The target is ComGF, a minor pilin of the competence type IV pilus of Staphylococcus simulans.

Target sequence: PLFKSVKTVNKHMDDASLCHYEFFAQDISREIKHIPIDKINVSNRRITLQEDSKQTAYIFSNRKIYKNINSRGNITLIQDISDFKVTKIDDKYLKVEMTLIENEEKYYKVLYL

Starting nanobody, numbered sequentially along its chain: QVQLVETGGGSVQAGDSLTLSCAASERTDSDYSVGWYRQVPGKEREPVAALDLFTGFTNYADSVEGRFTISRDNAKNTMYLRMSSLKPEDTAVYYCAAGLLFGSPEDRDYWGQGTQVTVSS

This is the structural model for those sequences.
Amino acid sequence: PLFKSVKTVNKHMDDASLCHYEFFAQDISREIKHIPIDKINVSNRRITLQEDSKQTAYIFSNRKIYKNINSRGNITLIQDISDFKVTKIDDKYLKVEMTLIENEEKYYKVLYL
Amino acid sequence: QVQLVETGGGSVQAGDSLTLSCAASERTDSDYSVGWYRQVPGKEREPVAALDLFTGFTNYADSVEGRFTISRDNAKNTMYLRMSSLKPEDTAVYYCAAGLLFGSPEDRDYWGQGTQVTVSS
């Protein structure tokens, strides 16, 4: 049947890469949820969330995003990232733009936080 | 390229204070972390103190908390480690470092040459 052939041929993306993106998106969404915007510091290389005794950082370097808590070790959350851009909009929320590379193809992702 | 130079090391007695300086050849990026590490011969470098230039957040190893203070003079591109109540266990080569990633020595982008601190009992 025609519809089954077309649907199946277009599906083979690396599901692991998509899962890693979704995990990153969920992780940072959870961590940022209760943090006032004036306690969030951003550049195109990192997002830092400041609580009283805890600093959480998401850092873009070496084509990866690492998570770091209180300057103790760096845990890779996602890799194969060619570009990362963070914009603080109206001092209210963040726009995070990323370019993922899978099998030499680029995938653009946008996350509003 | 940033070059880091430590000064201020030396020999002191237990209980004394000592301040280390780390001068940078040029201003580091505003989203970097700077910090001090130390190494005893035969062991790996360990983090001692870190300062996030972006947020001002400081972090200390448990063994030095309350005794050491990291600070920065932005006008001079110089970072300091004020060490008080020194113990013989603080004897080590102290290195300053800078980079975007925190914590682990393997992740720092720039290192100084090191300065020896020796604390006699």
């Amino acid at each position: 049947p025609l519809f089954k052939s077309v649907k199946t041929v277009n599906k083979h993306m690396d599901d692991a890469s998509l899962c890693h993106y979704e995990f990153f998106a969920q992780d940072i969404s959870r961590e940022i949820k209760h943090i006032p915007i004036d306690k969030i510091n951003v550049s195109n290389r990192r997002i830092t969330l400041q609580e009283d005794s805890k600093q959480t950082a998401y850092i873009f370097s070496n084509r990866k995003i690492y998570k770091n808590i209180n300057s103790r070790g760096n845990i890779t959350l996602i890799q194969d990232i060619s570009d990362f851009k963070v914009t603080k909009i109206d001092d209210k929320y963040l726009k995070v733009e990323m370019t993922l590379i899978e099998n030499e193809e680029k995938y653009y992702k946008v996350l509003y936080l | 390229q940033v070059q880091l130079v430590e000064t201020g090391g030396g020999s002191v007695q237990a209980g004394d204070s000592l301040t280390l300086s780390c001068a940078a050849s040029e201003r580091t990026d505003s989203d970097y972390s700077v910090g001090w590490y130390r190494q005893v011969p035969g062991k790996e470098r360990e983090p001692v103190a870190a300062l996030d230039l972006f947020t001002g957040f400081t972090n200390y190893a448990d063994s030095v908390e309350g005794r050491f203070t990291i600070s920065r003079d932005n006008a001079k591109n110089t970072m300091y480690l004020r060490m008080s109540s020194l113990k013989p266990e603080d004897t080590a080569v102290y290195y300053c470092a800078a980079g975007l990633l925190f914590g682990s020595p393997e992740d720092r982008d720039y290192w100084g040459q090191g300065t020896q601190v020796t604390v006699s009992s």

All structures and binding outcomes here are computed predictions, not measurements.

## Leu100Trp

The binder's Leu100, in CDR3, rests against target Arg45 and Ile59. Where does Leu100Trp land relative to the starting design?

Far below it in predicted binding. No reliable pose emerges, but the bulky indole may not fit where leucine does. Leucine stays.

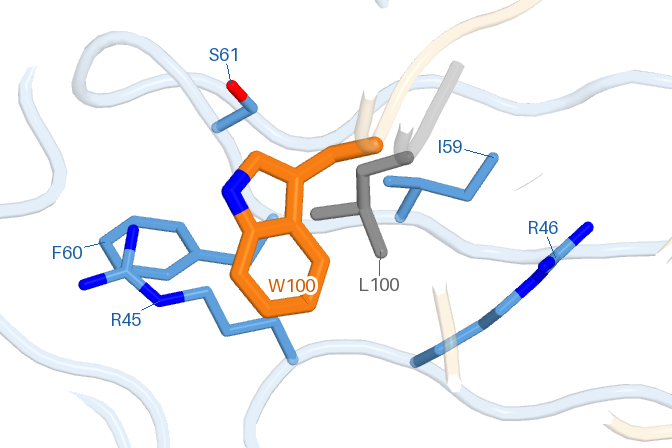
Leu100Trp, with the old side chain gray, the new one orange, and target residues including Arg45 and Ile59 blue. Throughout, dashed lines are the polar contacts of just the one model drawn; the text follows the consensus of the predictions, so the two can differ.

## Thr55Val

In CDR2, Thr55 touches target Thr48 and hydrogen-bonds to target Gln55. Is binding increased, decreased or unchanged by Thr55Val?

Essentially unchanged in the prediction, so threonine stays. Valine, similar in shape but without a hydroxyl, lies against target Asn41 and Thr48. Binder Asp52 now bonds to target Gln55, perhaps compensating.

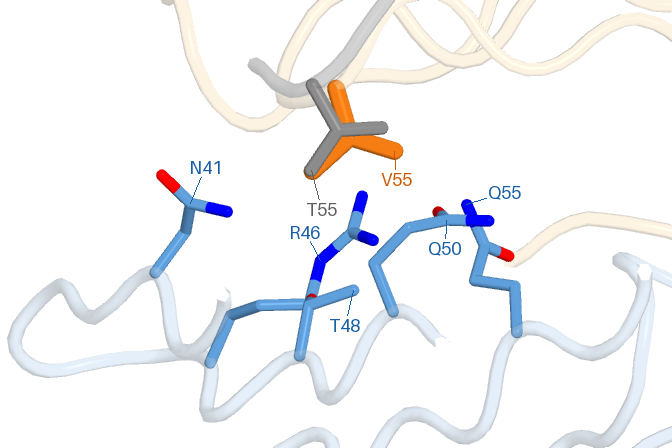
Thr55Val beside target Asn41, Thr48 and Gln55.

## Asn59Asp

Asn59 in CDR2 only grazes target Asn70, Ser71 and Arg72. Does Asn59Asp outperform the starting design?

Yes, it is predicted to bind better and becomes the working design. Aspartate forms a salt bridge with target Arg72, which also bonds to the backbone of binder Tyr60, while binder Asp52 bonds to target Gln55. These links may together help in this setting.

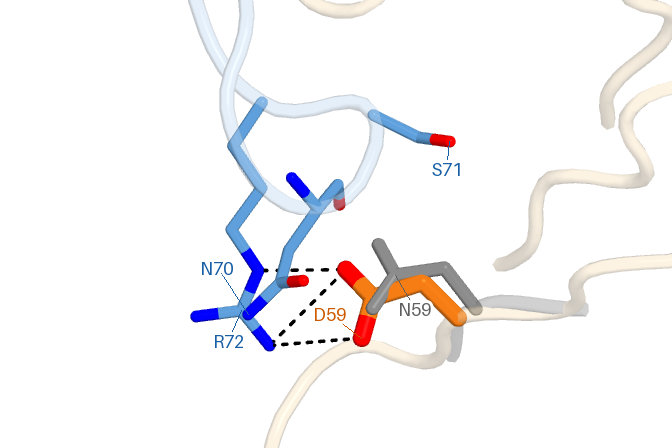
Asn59Asp with target Asn70, Ser71 and Arg72.

## Ser104Ile

Ser104 in CDR3 just brushes target Gly73. What does Ser104Ile do to binding?

It leaves predicted binding about the same and is not kept. Isoleucine reaches target Tyr66 and Asn74, and binder Asp107 bonds to target Ser61. However, binder Leu100 and Phe102 lose contacts, possibly cancelling the gain.

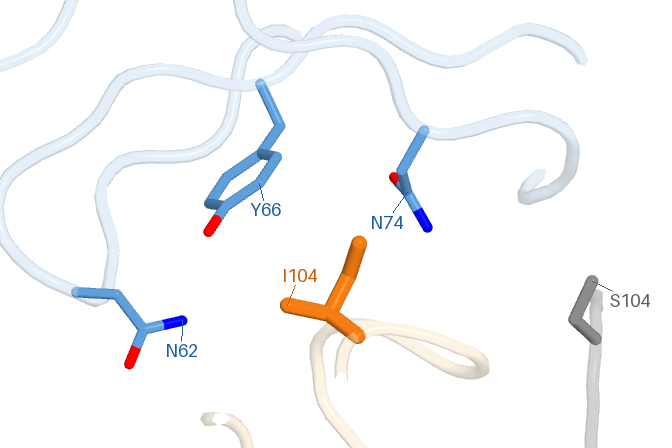
Ser104Ile near target Tyr66 and Asn74, with the old binder laid onto the new pose.

## Leu101Asn

Leu101 in CDR3 nestles against target Ile59, Tyr66 and Asn74. What affinity change is expected for Leu101Asn?

A large predicted decrease, with no dependable pose. A polar amide is probably a poor substitute for leucine against these aliphatic and aromatic surfaces.

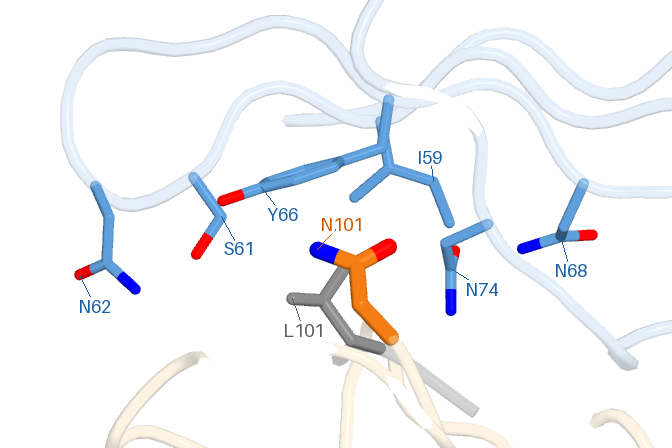
Leu101Asn among target Ile59, Tyr66 and Asn74.

## Leu101Val

Where does Leu101Val, which shortens the side chain facing target Ile59, Tyr66 and Asn74, stand against the working design?

Far below it in modelled binding, and the binder cannot be placed with confidence. Hydrophobicity alone seems insufficient, as valine may lack leucine's reach.

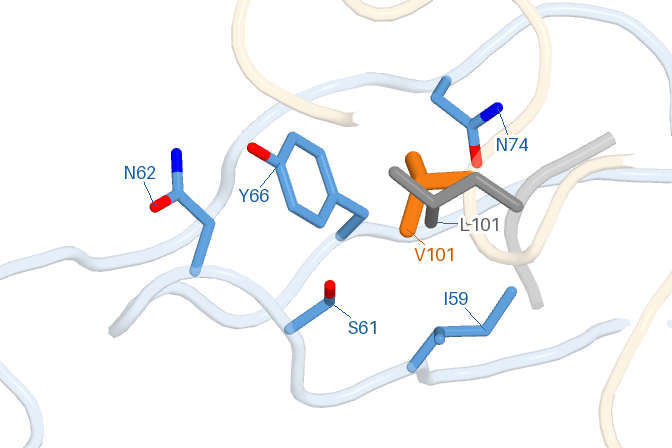
Leu101Val with target Ile59, Tyr66 and Asn74.

## Leu101Phe

Leu101Phe offers the same target patch an aromatic ring in place of leucine. Does binding rise, fall or hold steady?

It is predicted to fall sharply. The pose is too uncertain to interpret, though a broad, flat ring may fit poorly in a space that suits a branched chain.

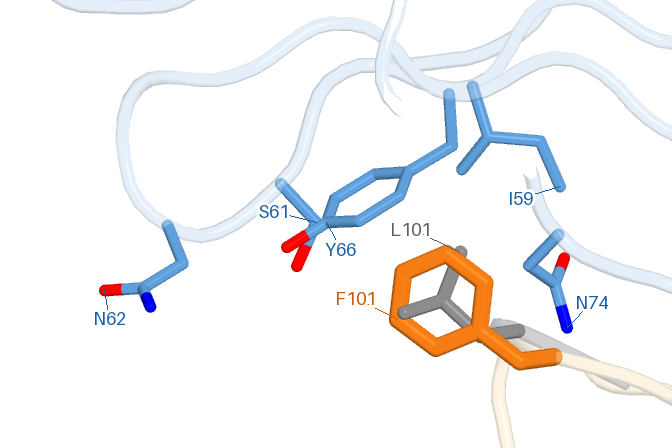
Leu101Phe beside target Ile59, Tyr66 and Asn74.

## Asp52Ser

Asp52 in CDR2 makes a salt bridge with target Arg46 and a hydrogen bond with target Gln55. Does Asp52Ser beat the working design?

No, it is predicted to bind far worse, and no convincing complex results. Serine is neutral and shorter, so it probably cannot serve both partners.

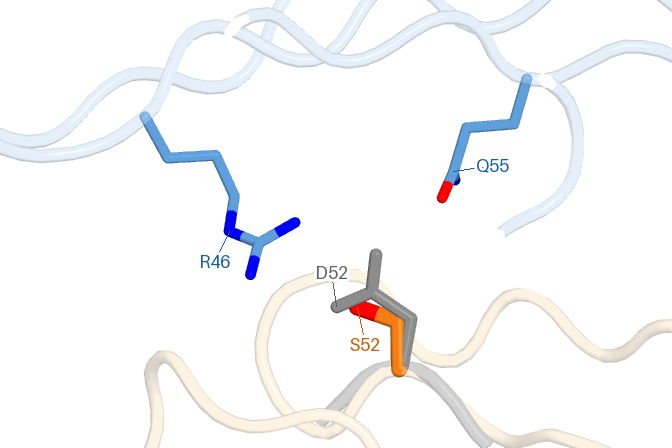
Asp52Ser with target Arg46 and Gln55.

## Phe102Pro

Phe102 in CDR3 contacts target Ile59, Asn68 and Ser71, with backbone hydrogen bonds to target Asn68 and Asn74. How does Phe102Pro affect binding?

It enhances predicted binding and joins Asn59Asp in the working design. Proline retains only the target Ser71 contact and Asn74 bond, and binder Leu100 loses touch with target Arg46. The contacts do not explain the gain; proline may stiffen the loop in a favorable shape.

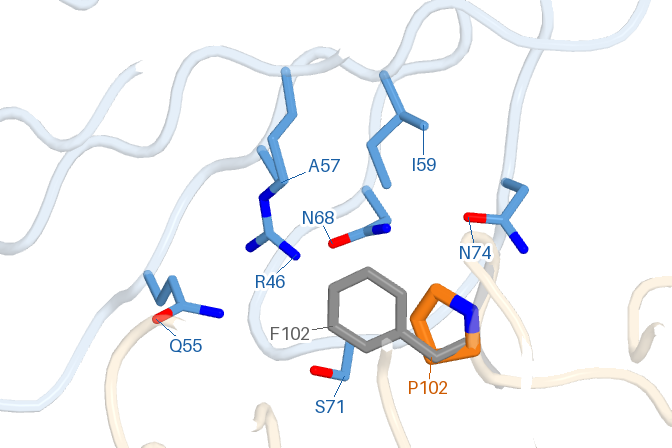
Phe102Pro among target Ile59, Asn68, Ser71 and Asn74.

## Asp31Trp

Asp31 in CDR1 hydrogen-bonds to target Ser43, pairs with the charge of target Arg45, and meets target Arg46 through packing and a backbone bond. What should Asp31Trp do to affinity?

A steep drop is predicted, with no trustworthy pose. Losing the charge and crowding a polar site could both contribute.

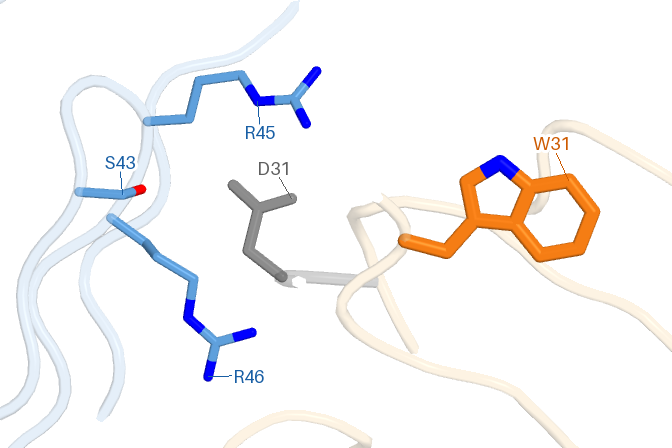
Asp31Trp laid onto the earlier design's pose, near target Ser43, Arg45 and Arg46.

## Phe57Arg

The ring of Phe57 in CDR2 lies against target Gln55 and Asn70. Where does Phe57Arg rank beside the working design?

Below it in predicted binding. Arginine touches and hydrogen-bonds to target Asn70 but leaves target Gln55, and binder Asp59 and Tyr60 lose their bonds to target Arg72. Removing the ring may unsettle this region, and the positive charge may disturb the nearby salt bridge.

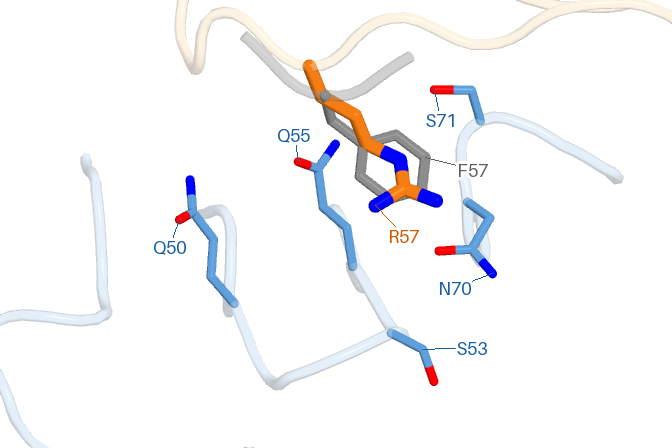
Phe57Arg with target Gln55 and Asn70.

## Gly103Thr

Gly103 in CDR3 makes only glancing contact with target Ser71. Does Gly103Thr strengthen binding, weaken it or leave it alone?

It greatly weakens predicted binding. Threonine bonds to the backbone of target Ser71 and Arg72 and leans on the latter, while binder Thr55 loses its packing against target Gln55. These contacts hardly explain the drop, but the loop may need glycine's backbone freedom.

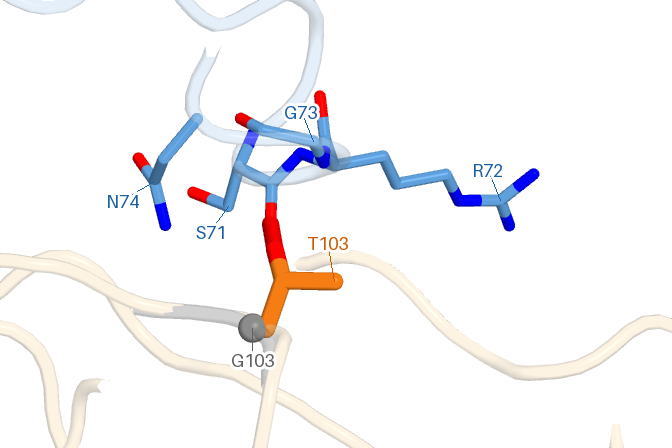
Gly103Thr beside target Ser71 and Arg72.

## Leu101Tyr

Binder Leu101 still sits against target Ile59, Tyr66 and Asn74. Is Leu101Tyr an improvement on the working design?

No, computed binding is far poorer and the pose is unresolved. As with phenylalanine, the ring may be too bulky, and adding a hydroxyl brings no rescue.

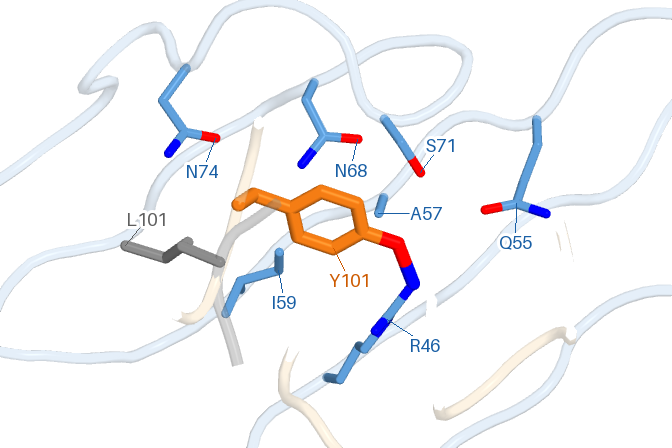
Leu101Tyr near target Ile59, Asn68 and Asn74.

## Phe57Ser

What happens to binding when Phe57Ser removes the binder's ring from target Gln55 and Asn70?

Predicted binding is impaired. Serine hydrogen-bonds to target Gln55, but binder Asp52 and Thr55 lose their hold on that residue. Together with the arginine variant, this suggests that the ring supports neighboring polar contacts.

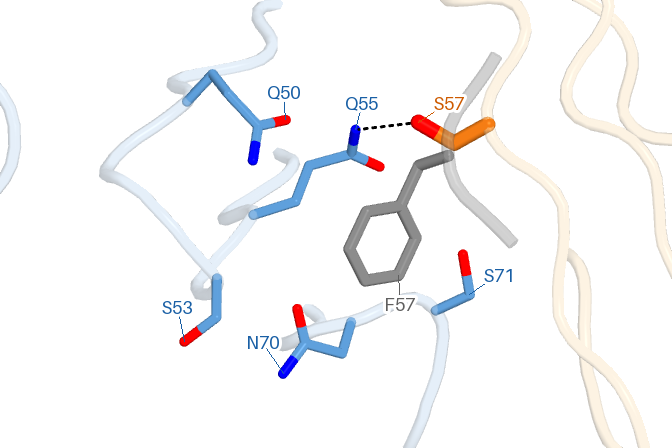
Phe57Ser with target Gln55 and Asn70.

## Asp107Gly

Asp107 in CDR3 hydrogen-bonds to target Asn74. How is affinity expected to change with Asp107Gly?

It is predicted to decrease greatly. Glycine makes no lasting contact with the target, so the lost bond, and perhaps a floppier loop, may be responsible.

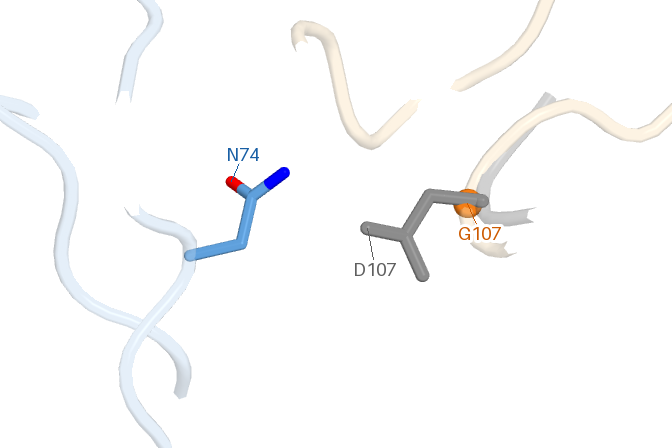
Asp107Gly beside target Asn74.

## Leu101Pro

Where does Leu101Pro, which puts proline in place of the leucine touching target Ile59, Tyr66 and Asn74, land relative to the working design?

Far below it in predicted binding, without a credible pose. Proline suits the next position, but here it probably cannot supply leucine's packing and may distort the backbone.

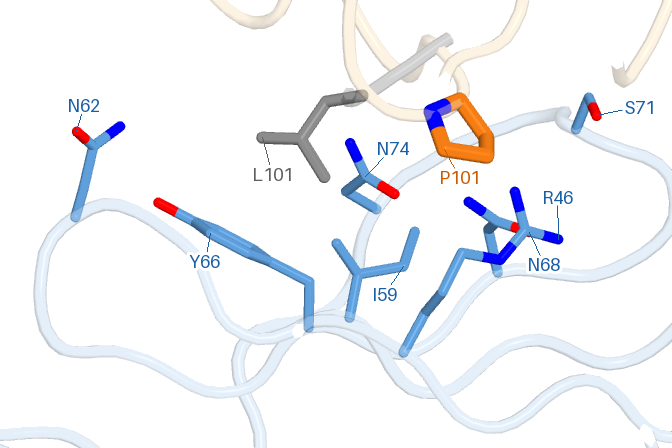
Leu101Pro among target Ile59, Tyr66 and Asn74.

## Asp31Glu

Asp31Glu lengthens the CDR1 acid that engages target Ser43, Arg45 and Arg46. Is binding increased, decreased or unchanged?

Increased, by prediction, and the mutation enters the working design. Glutamate preserves the hydrogen bonds and salt bridge, while its packing shifts from target Arg46 to Arg45. The extra methylene may let the charge reach its partner more comfortably.

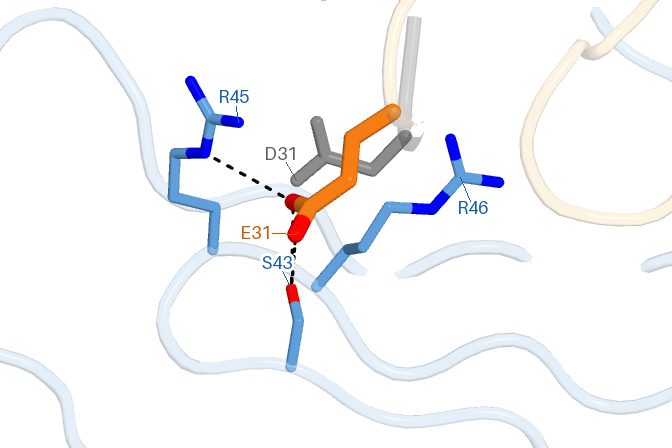
Asp31Glu with target Ser43, Arg45 and Arg46.

## Asp59Asn

Binder Asp59 lies against target Arg72 and forms a salt bridge with it. Does the reversion Asp59Asn outperform the working design?

No, predicted binding is on par, so aspartate stays. Asparagine again only skims target Asn70, Ser71 and Arg72. The salt bridge seems to matter less now than its earlier gain suggested, for reasons the contacts do not reveal.

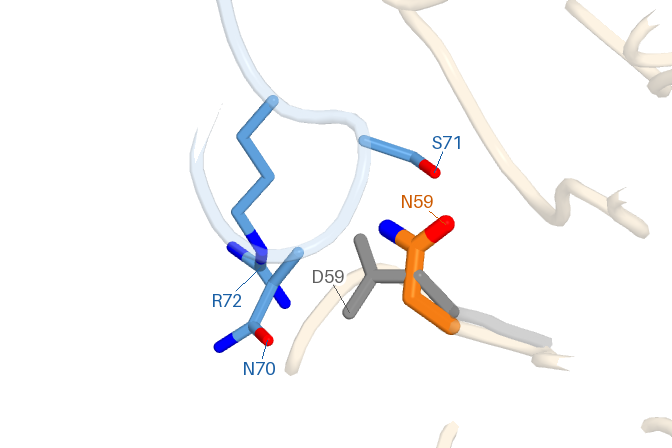
Asp59Asn with target Asn70, Ser71 and Arg72.

## Which design comes out best?

The Asp31Glu/Asn59Asp/Phe102Pro variant does. It is predicted to bind far better than the start, with a confidently modelled interface.

Final sequence: QVQLVETGGGSVQAGDSLTLSCAASERTDSEYSVGWYRQVPGKEREPVAALDLFTGFTDYADSVEGRFTISRDNAKNTMYLRMSSLKPEDTAVYYCAAGLLPGSPEDRDYWGQGTQVTVSS

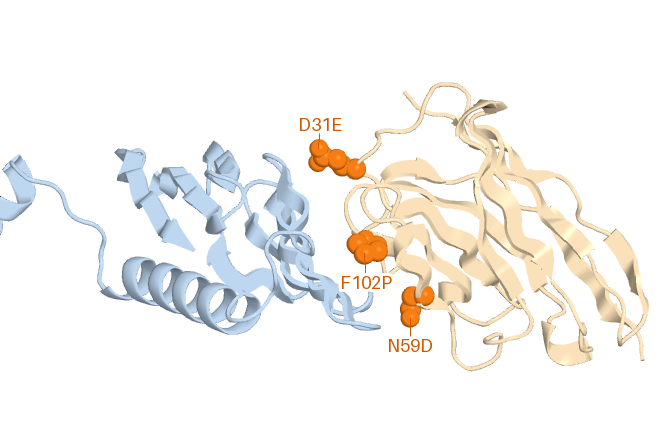
The final complex, with the target pale blue, the binder pale orange and the Asp31Glu/Asn59Asp/Phe102Pro side chains as orange spheres.

## What does this target want from a binder?

The predictions favor acids facing the target's arginines: binder Asp29 and Glu31 at Arg45, and binder Asp52 at Arg46. Binder Asp59 at target Arg72 helps less consistently.

They also favor closely fitted nonpolar side chains on the binder. These are Leu100 and especially Leu101 around target Ile59, and Phe57 against target Gln55 and Asn70. Binder Phe54 adds packing but, like Asp29, is untested. CDR3 fares best with proline at 102, glycine at 103 and Asp107 bonding to target Asn74, while binder positions 55 and 104 tolerate valine and isoleucine respectively.

The changes to avoid in the binder are tryptophan at 31 or 100, replacing Leu101, polar substitutes for Phe57, threonine at 103, and removing the acids at 52 or 107. Extra contacts alone do not ensure better predicted binding.